The target is a protein tyrosine phosphatase from Flavobacteriales, a type of enzyme that removes phosphate from tyrosine side chains.

Target sequence: MTTPSYKILTVCLGNICRSPIAHGLVEHHANSMGITVEVDSAGTIGAHSGNAPDSRSIEIMARHGIDISNQKSRKFKLDDFGYYDLILVMDRSNYEDVVSLARDEDEVSRVKMVISDQDVPDPYYGEADGFKLVYDMLNREIPVWLGGLGR

Starting binder, a 64-residue minibinder: SREAAEKERYRQEAKELIKIIYPMPPTPENEKVMGELYSIMYSGLYTRELVEGLKESVRQIEAQ

Predicted structure:
């Protein structure tokens, strides 16, 4: 008999660069910390739905021993508000888009910037070190979120 | 203030233009346009001339 899991959704624009890294880091750190979670990821647009993560995201995660290559992108849907306890968004634009779909204050309250008052910048059109920056930012913040569950 | 409202309006315009270019192939032109749009959205660095020029660039890219 398993302990009921805490449910986390990570969200960015396309669900191929940032939220897949966050998704893999939630799984990785939760396992290391002995915390039972269920995690998925989604995008605020569906342009890349069905795709694996960006090869650069797969590469940076693989350098840290984490395989995200089996993830598939999808668009955020209204039912996600009812299913997930925490919806972690990567930047202010993602926050605005997800909150714009919320139907009440309870749904709004589930949506949090992964870094309070700081964007995790979209690395899609940038240099390769943008993916390392995203990894470092998320790897720092996600254990803090996991350590705070149930408070 | 009026200046703060204009800045926020242009940030929102950059956000919407990003969504138009984002699904497109990453050509050198698209990369340059996206870099400027992200600078407006994340850093708030704009001039009216820059934003109007970016809107025209996106229209031209869409027309291709």
């Amino acid at each position: 008999m398993t302990t009921p899991s805490y449910k986390i959704l990570t969200v960015c624009l396309g669900n191929i660069c940032r939220s897949p890294i966050a998704h893999g880091l939630v799984e990785h750190h939760a396992n290391s910390m002995g915390i039972t979670v269920e995690v998925d990821s989604a995008g605020t647009i569906g342009a890349h739905s069905g795709n694996a993560p960006d090869s650069r995201s797969i590469e940076i995660m693989a350098r840290h021993g984490i395989d995200i290559s089996n993830q598939k992108s999808r668009k955020f849907k209204l039912d996600d508000f009812g299913y997930y306890d925490l919806i972690l968004v990567m930047d202010r634009s993602n926050y605005e888009d997800v909150v714009s779909l919320a139907r009440d204050e309870d749904e709004v309250s589930r949506v949090k910037m992964v870094i309070s008052d700081q964007d995790v910048p979209d690395p899609y059109y940038g240099e390769a070190d943008g993916f390392k920056l995203v990894y470092d930012m998320l790897n720092r913040e996600i254990p803090v979120w996991l350590g705070g569950l149930g408070r | 203030s009026r200046e703060a409202a204009e800045k926020e309006r242009y940030r929102q315009e950059a956000k919407e233009l990003i969504k138009i270019i984002y699904p497109m192939p990453p050509t050198p032109e698209n990369e340059k346009v996206m870099g400027e749009l992200y600078s407006i959205m994340y850093s708030g660095l704009y001039t009216r001339e820059l934003v109007e020029g970016l809107k025209e660039s996106v229209r031209q890219i869409e027309a291709q």

The site on the target includes an acidic helical patch around E96 and D97, flanked by R92 and S93, and loops carrying L13, H48, D91 and the stretch from D119 to Y125. All structures and binding effects here are computed, not measured. Each mutant is built on, and compared with, the best binder so far: the parent sequence.

What does K15R+E31R do?

Result: Predicted binding is about the same, so the parent sequence stays. Binder R15 keeps the lysine's salt bridges to target E96 and D97 and adds a hydrogen bond to S93. Binder R31 still packs on target Y125, and now also bonds to its backbone and pairs with E127. The extra contacts bring no clear gain.

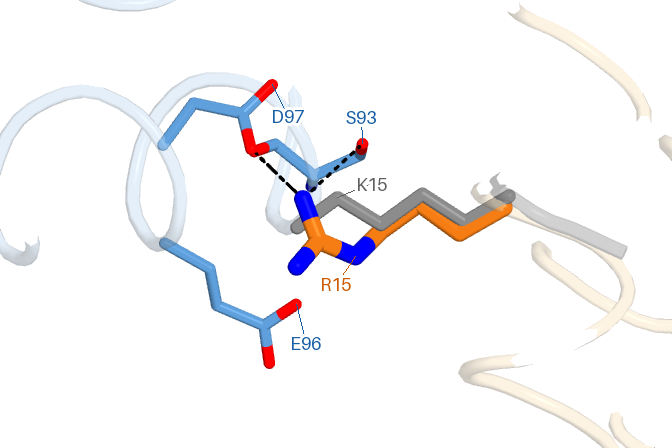
K15R beside target S93, E96 and D97, with the old side chain in gray, the new one in orange and target residues in blue. Throughout, dashed lines are the polar contacts of just the one model drawn; some don't hold up in repeat predictions, and the text doesn't count them.

How does E8R+K19M+Y42F fare?

Result: This mutant is predicted to bind much more weakly, and cannot be placed reliably on the target. In the parent, E8 and K19 form salt bridges with target R92 and D97, while Y42 hydrogen-bonds to target R18 and D91. Reversing one charge, erasing another and removing the tyrosine hydroxyl could each contribute.

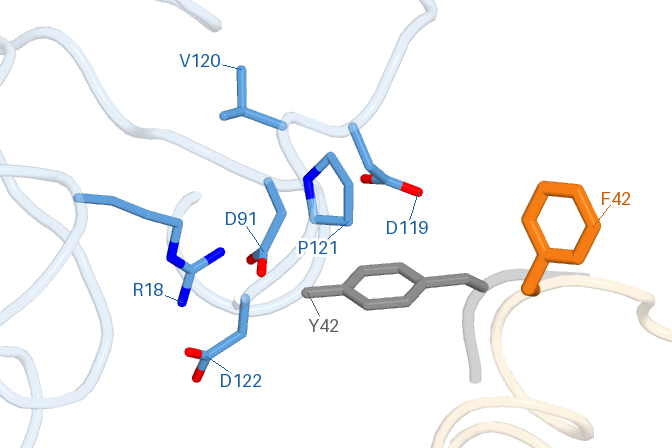
Y42F laid onto the parent's pose, near target R18, D91 and D122.

What about R11K+Q12H+M24Y?

Result: The combination is expected to hurt badly. Binder R11 and Q12 both engage target E96, but their replacements hold no lasting contact. Binder position 24 trades a backbone hydrogen bond to target Y125 for a glancing touch. Keeping the positive charge at position 11 is not enough to keep its salt bridge here.

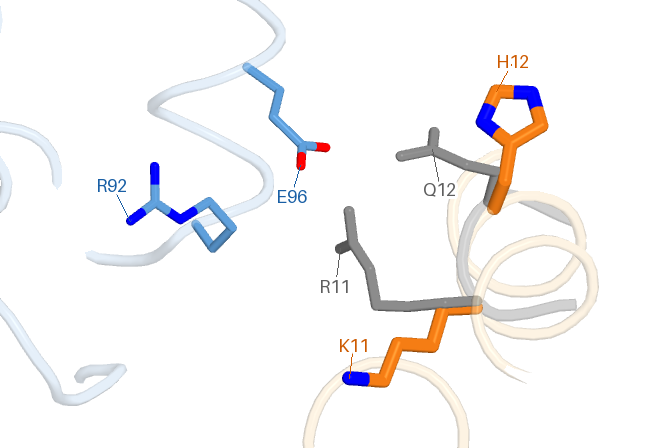
R11K and Q12H with target R92 and E96.

Where does Q12E+K15Q+Y42T lead?

Result: Predicted binding falls sharply, and no dependable arrangement emerges. The likely trouble is that Q12E puts a negative charge beside target E96 while K15Q removes a positive partner of that acid. Threonine is also probably too short to cover the target loop as binder Y42 does.

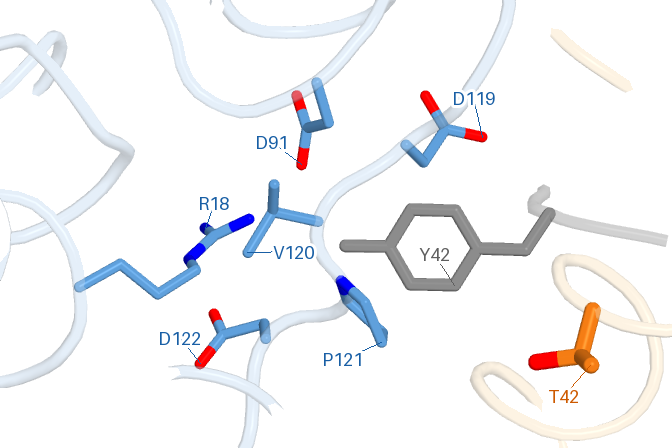
Y42T superimposed on the parent's pose, with target D91, D119, P121 and D122.

What happens with R11Y+E31R+S57L?

Result: This mutant is predicted to bind more tightly and becomes the parent sequence. Binder Y11 gives up a salt bridge to target E96, but packs on R92 without arginine's like-charge repulsion and hydrogen-bonds to the S93 backbone. Binder R31 bonds to the backbone of target Y125, though it sits near positive R56. Binder position 57 stays off the interface. Since E31R also appeared in a neutral mutant, R11Y is a plausible contributor, but it is not isolated.

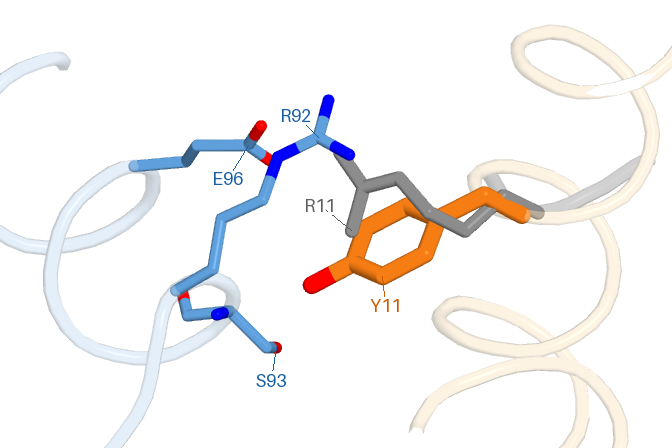
R11Y among target R92, S93 and E96.

And E8V+Y11F+I21T?

Result: These mutations are predicted to be very harmful. Binder V8 loses the salt bridge to target R92. Binder F11 still packs there but has no hydroxyl to offer target S93, and T21 loses the backbone hydrogen bond that I21 makes to target Y125. The ring alone preserves only part of the tyrosine's role.

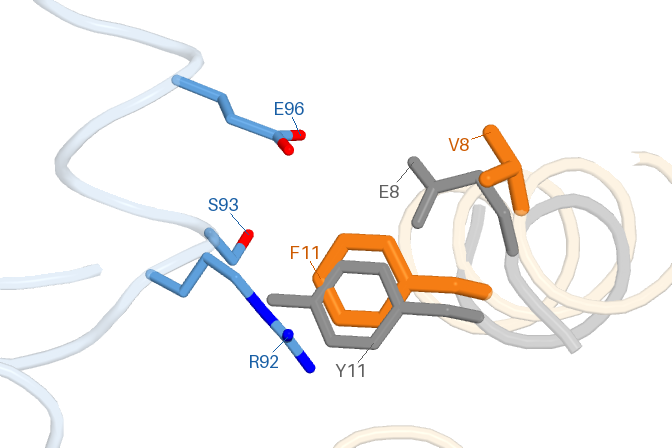
Y11F and E8V next to target R92, S93 and E96.

What is the effect of P26I+S39Q?

Result: The pair is expected to help, and both mutations carry forward. Binder I26 packs on target Y125 as proline does, and position 39 has no regular contact before or after. Elsewhere, binder Y22 and R31 gain hydrogen bonds to target H48 and the Y124 backbone, while K15, Y22 and P23 give up other contacts. Replacing a rigid proline may let the loop settle differently, but the contacts offer no clear explanation.

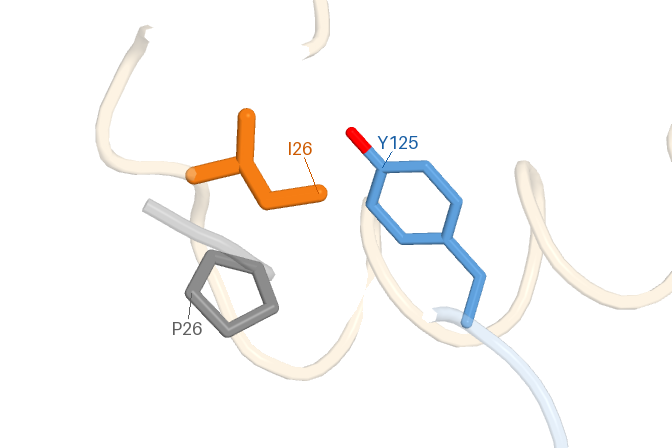
P26I alongside target Y125.

How about V33T+M41Y+L45I?

Result: Tighter binding is predicted, making this the new parent sequence. Binder Y41 only grazes target S93, and binder positions 33 and 45 remain out of contact. Binder Y11 gains packing and a hydrogen bond with target E96, and Y38 bonds to target D122, while I26 and Y42 loosen their hold on target Y125 and the D122 backbone. The benefit may be indirect, through how the helices sit.

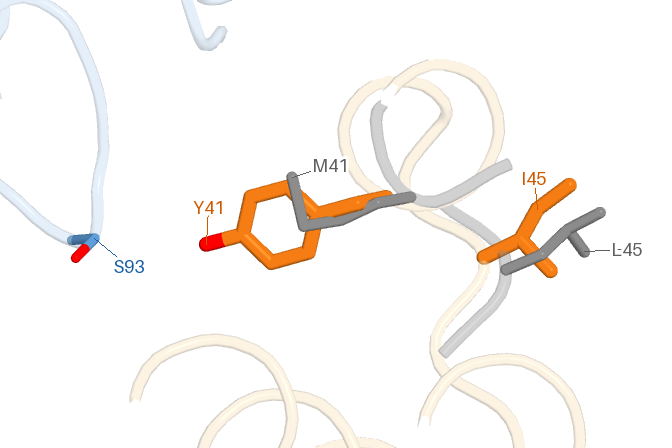
M41Y and L45I, shown with target S93.

What does K19E+M34V change?

Result: The mutant is predicted to bind far more weakly. Binder K19 packs on target I45 and pairs with D97. Glutamate finds a hydrogen bond to target S93 but faces D97 with the same charge, a likely penalty. Binder V34 still packs on target Y125, as methionine does.

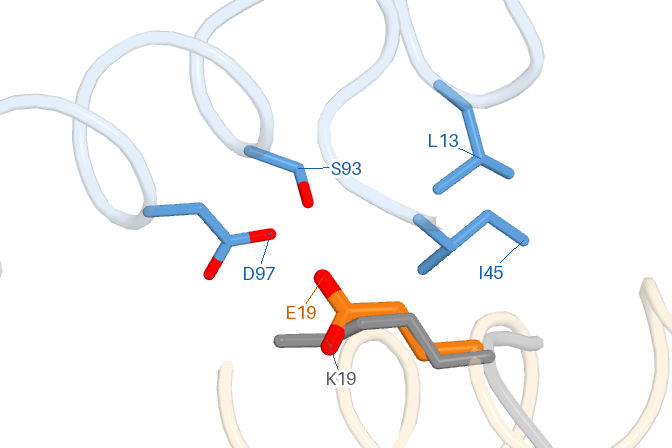
K19E with target L13, I45, S93 and D97.

What follows from E8S+I21W+I26V?

Result: A large loss of binding is predicted, with no trustworthy model of the complex. Serine cannot reproduce binder E8's salt bridge to target R92. Binder I21 and I26 only brush target Y125 in the parent, so a bulky tryptophan might crowd that area, though this is conjecture.

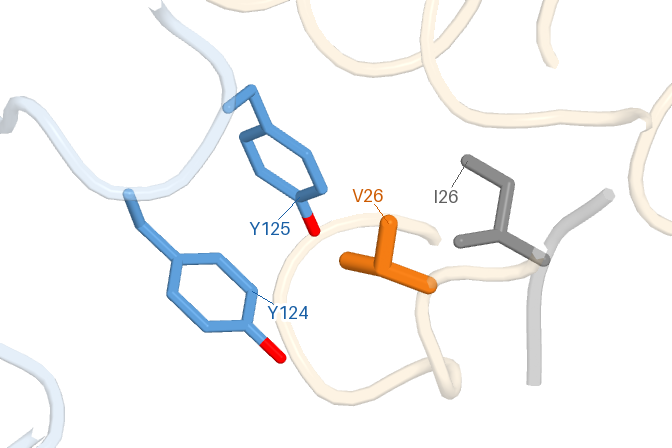
I26V placed on the parent's pose, beside target Y124 and Y125.

How does E8W+K19E+Y42Q do?

Result: It is expected to hurt severely, and the binder's placement becomes uncertain. The mutations remove the charges that pair with target R92 and D97, along with the ring lying across target D91, D119, P121 and D122. Glutamine can hydrogen-bond but lacks that broad, flat surface.

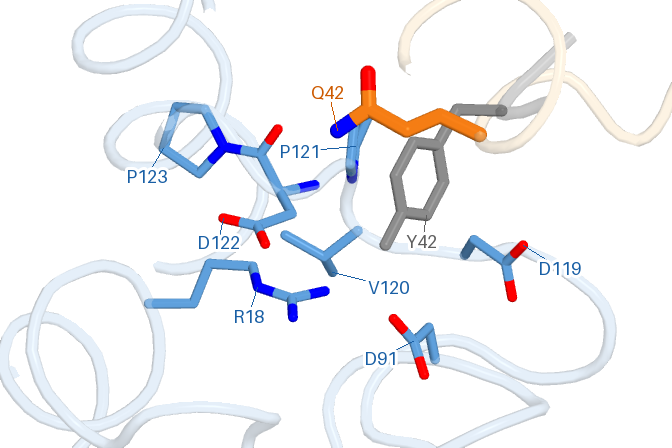
Y42Q overlaid on the parent's pose, near target D91, D119, P121 and D122.

What about E8A+Y46P?

Result: This pair is predicted to be harmful. Alanine drops the salt bridge to target R92, and proline loses binder Y46's faint contact with target D119. Binder Y11 also lets go of target E96. The missing charge pair is a plausible cause, though proline could also reshape the binder's loop.

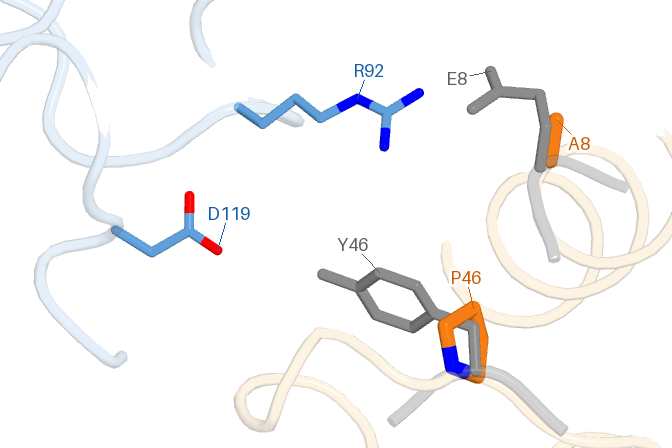
E8A and Y46P with target R92 and D119.

What comes of Y11D+Y38H+Y46N?

Result: Much weaker binding is predicted. Binder D11, short and acidic near an acidic patch, keeps none of the tyrosine's contacts, and E8's salt bridge to target R92 goes too. Binder H38 packs on target D122 and Y125 but loses the hydrogen bond to D122. Binder N46 slips away from target D119.

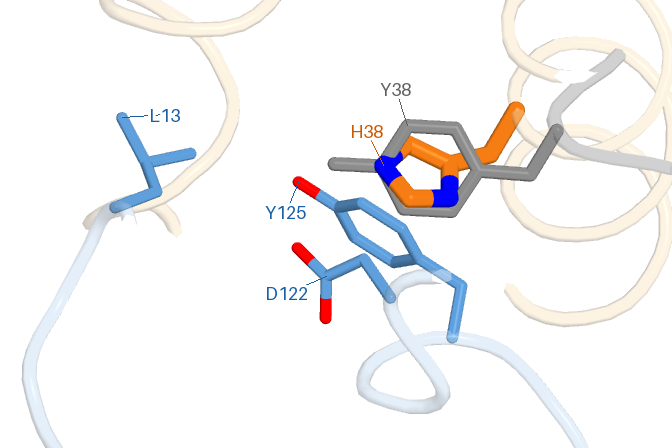
Y38H near target L13, D122 and Y125.

How is binding affected by R31M+Y41S?

Result: The change is expected to hurt considerably. Binder M31 keeps the packing on target Y125 and avoids the like charge of R56, but cannot make arginine's hydrogen bond to the Y124 backbone. Binder S41 no longer reaches target S93. Binder Y22 and Y38 lose hydrogen bonds as well, suggesting a wider disturbance.

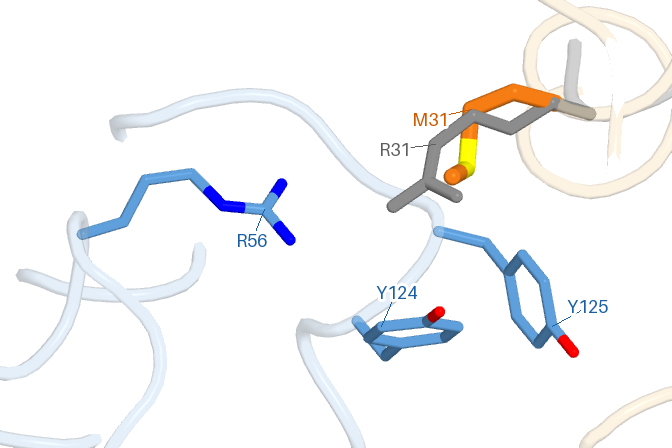
R31M with target R56, Y124 and Y125.

What does Y41R+Y46K do?

Result: This mutant is predicted to bind much more weakly. Binder R41 gains a salt bridge to target D91, while K46 finds no stable partner. Meanwhile binder Y11 parts from target E96, and K19 from target I45. A new charge pair does not guarantee a better interface, and these tyrosines may matter more than their light contacts suggest.

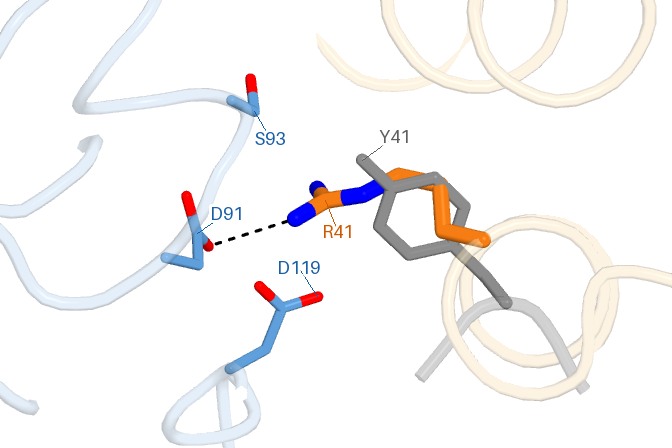
Y41R beside target D91, S93 and D119.

And what of Y38I+Y41V+Y42E?

Result: The set is predicted to be strongly harmful. Binder I38 keeps target Y125 but loses D122, and V41 falls out of contact. Binder E42 touches target P121 and bonds to the D122 backbone, yet loses D91 and D119. A carboxylate probably suits this acid-rich surface poorly.

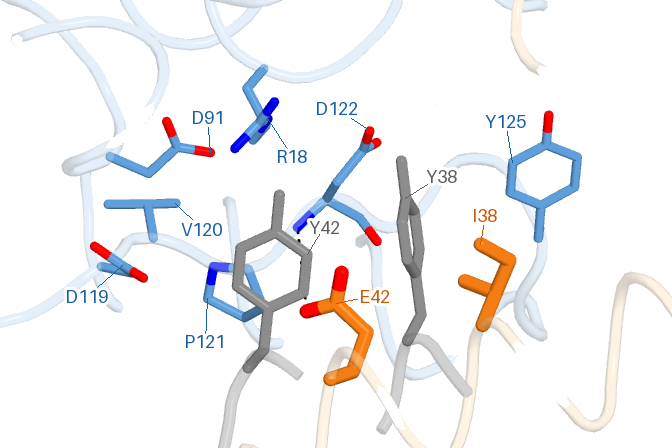
Y42E and Y38I with target D91, D119, P121, D122 and Y125.

The best design is the parent sequence established by V33T+M41Y+L45I, which also carries R11Y+E31R+S57L and P26I+S39Q. It is predicted to bind far more tightly than the starting binder, with a confidently modelled interface.

Final sequence: SREAAEKERYYQEAKELIKIIYPMPITPENRKTMGELYQIYYSGIYTRELVEGLKELVRQIEAQ

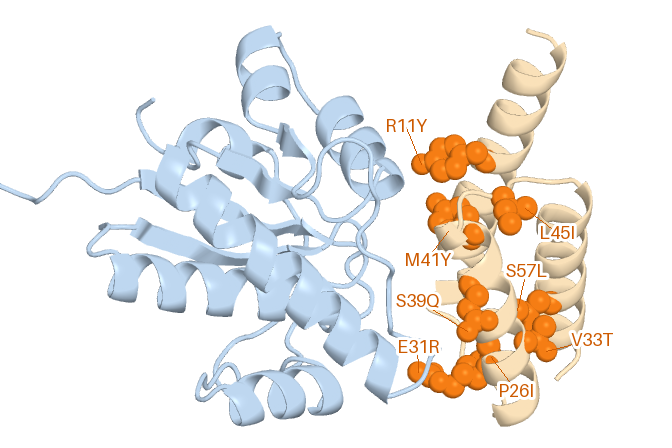
The final complex, with the target in pale blue, the binder in pale orange and side chains that differ from the start as orange spheres.

So what does this target want? Mutations always came in groups, so the lessons for single positions are inferences. On the binder's first helix, the predictions favor matched charges: glutamate at 8 for target R92, and positive side chains at 15 and 19 for target E96 and D97. Binder Y11 supplies a ring and a hydroxyl to target R92, S93 and E96, and Q12 adds a neutral hydrogen bond to E96.

Against the target's loops, the predictions favor side chains that both pack and hydrogen-bond. Binder Y22, never mutated, nestles among target L13, H48, Y124 and Y125. Binder R31, M34 and Y38 gather around target Y125, with Y38 also bonding to D122, and binder Y42 covers the surface from target D91 to D122.

The predictions argue against placing acids at binder positions 11, 12, 19 or 42, giving up the charge at 8, or replacing the tyrosines at 11, 38, 41, 42 and 46, even those that make only light contact with the target.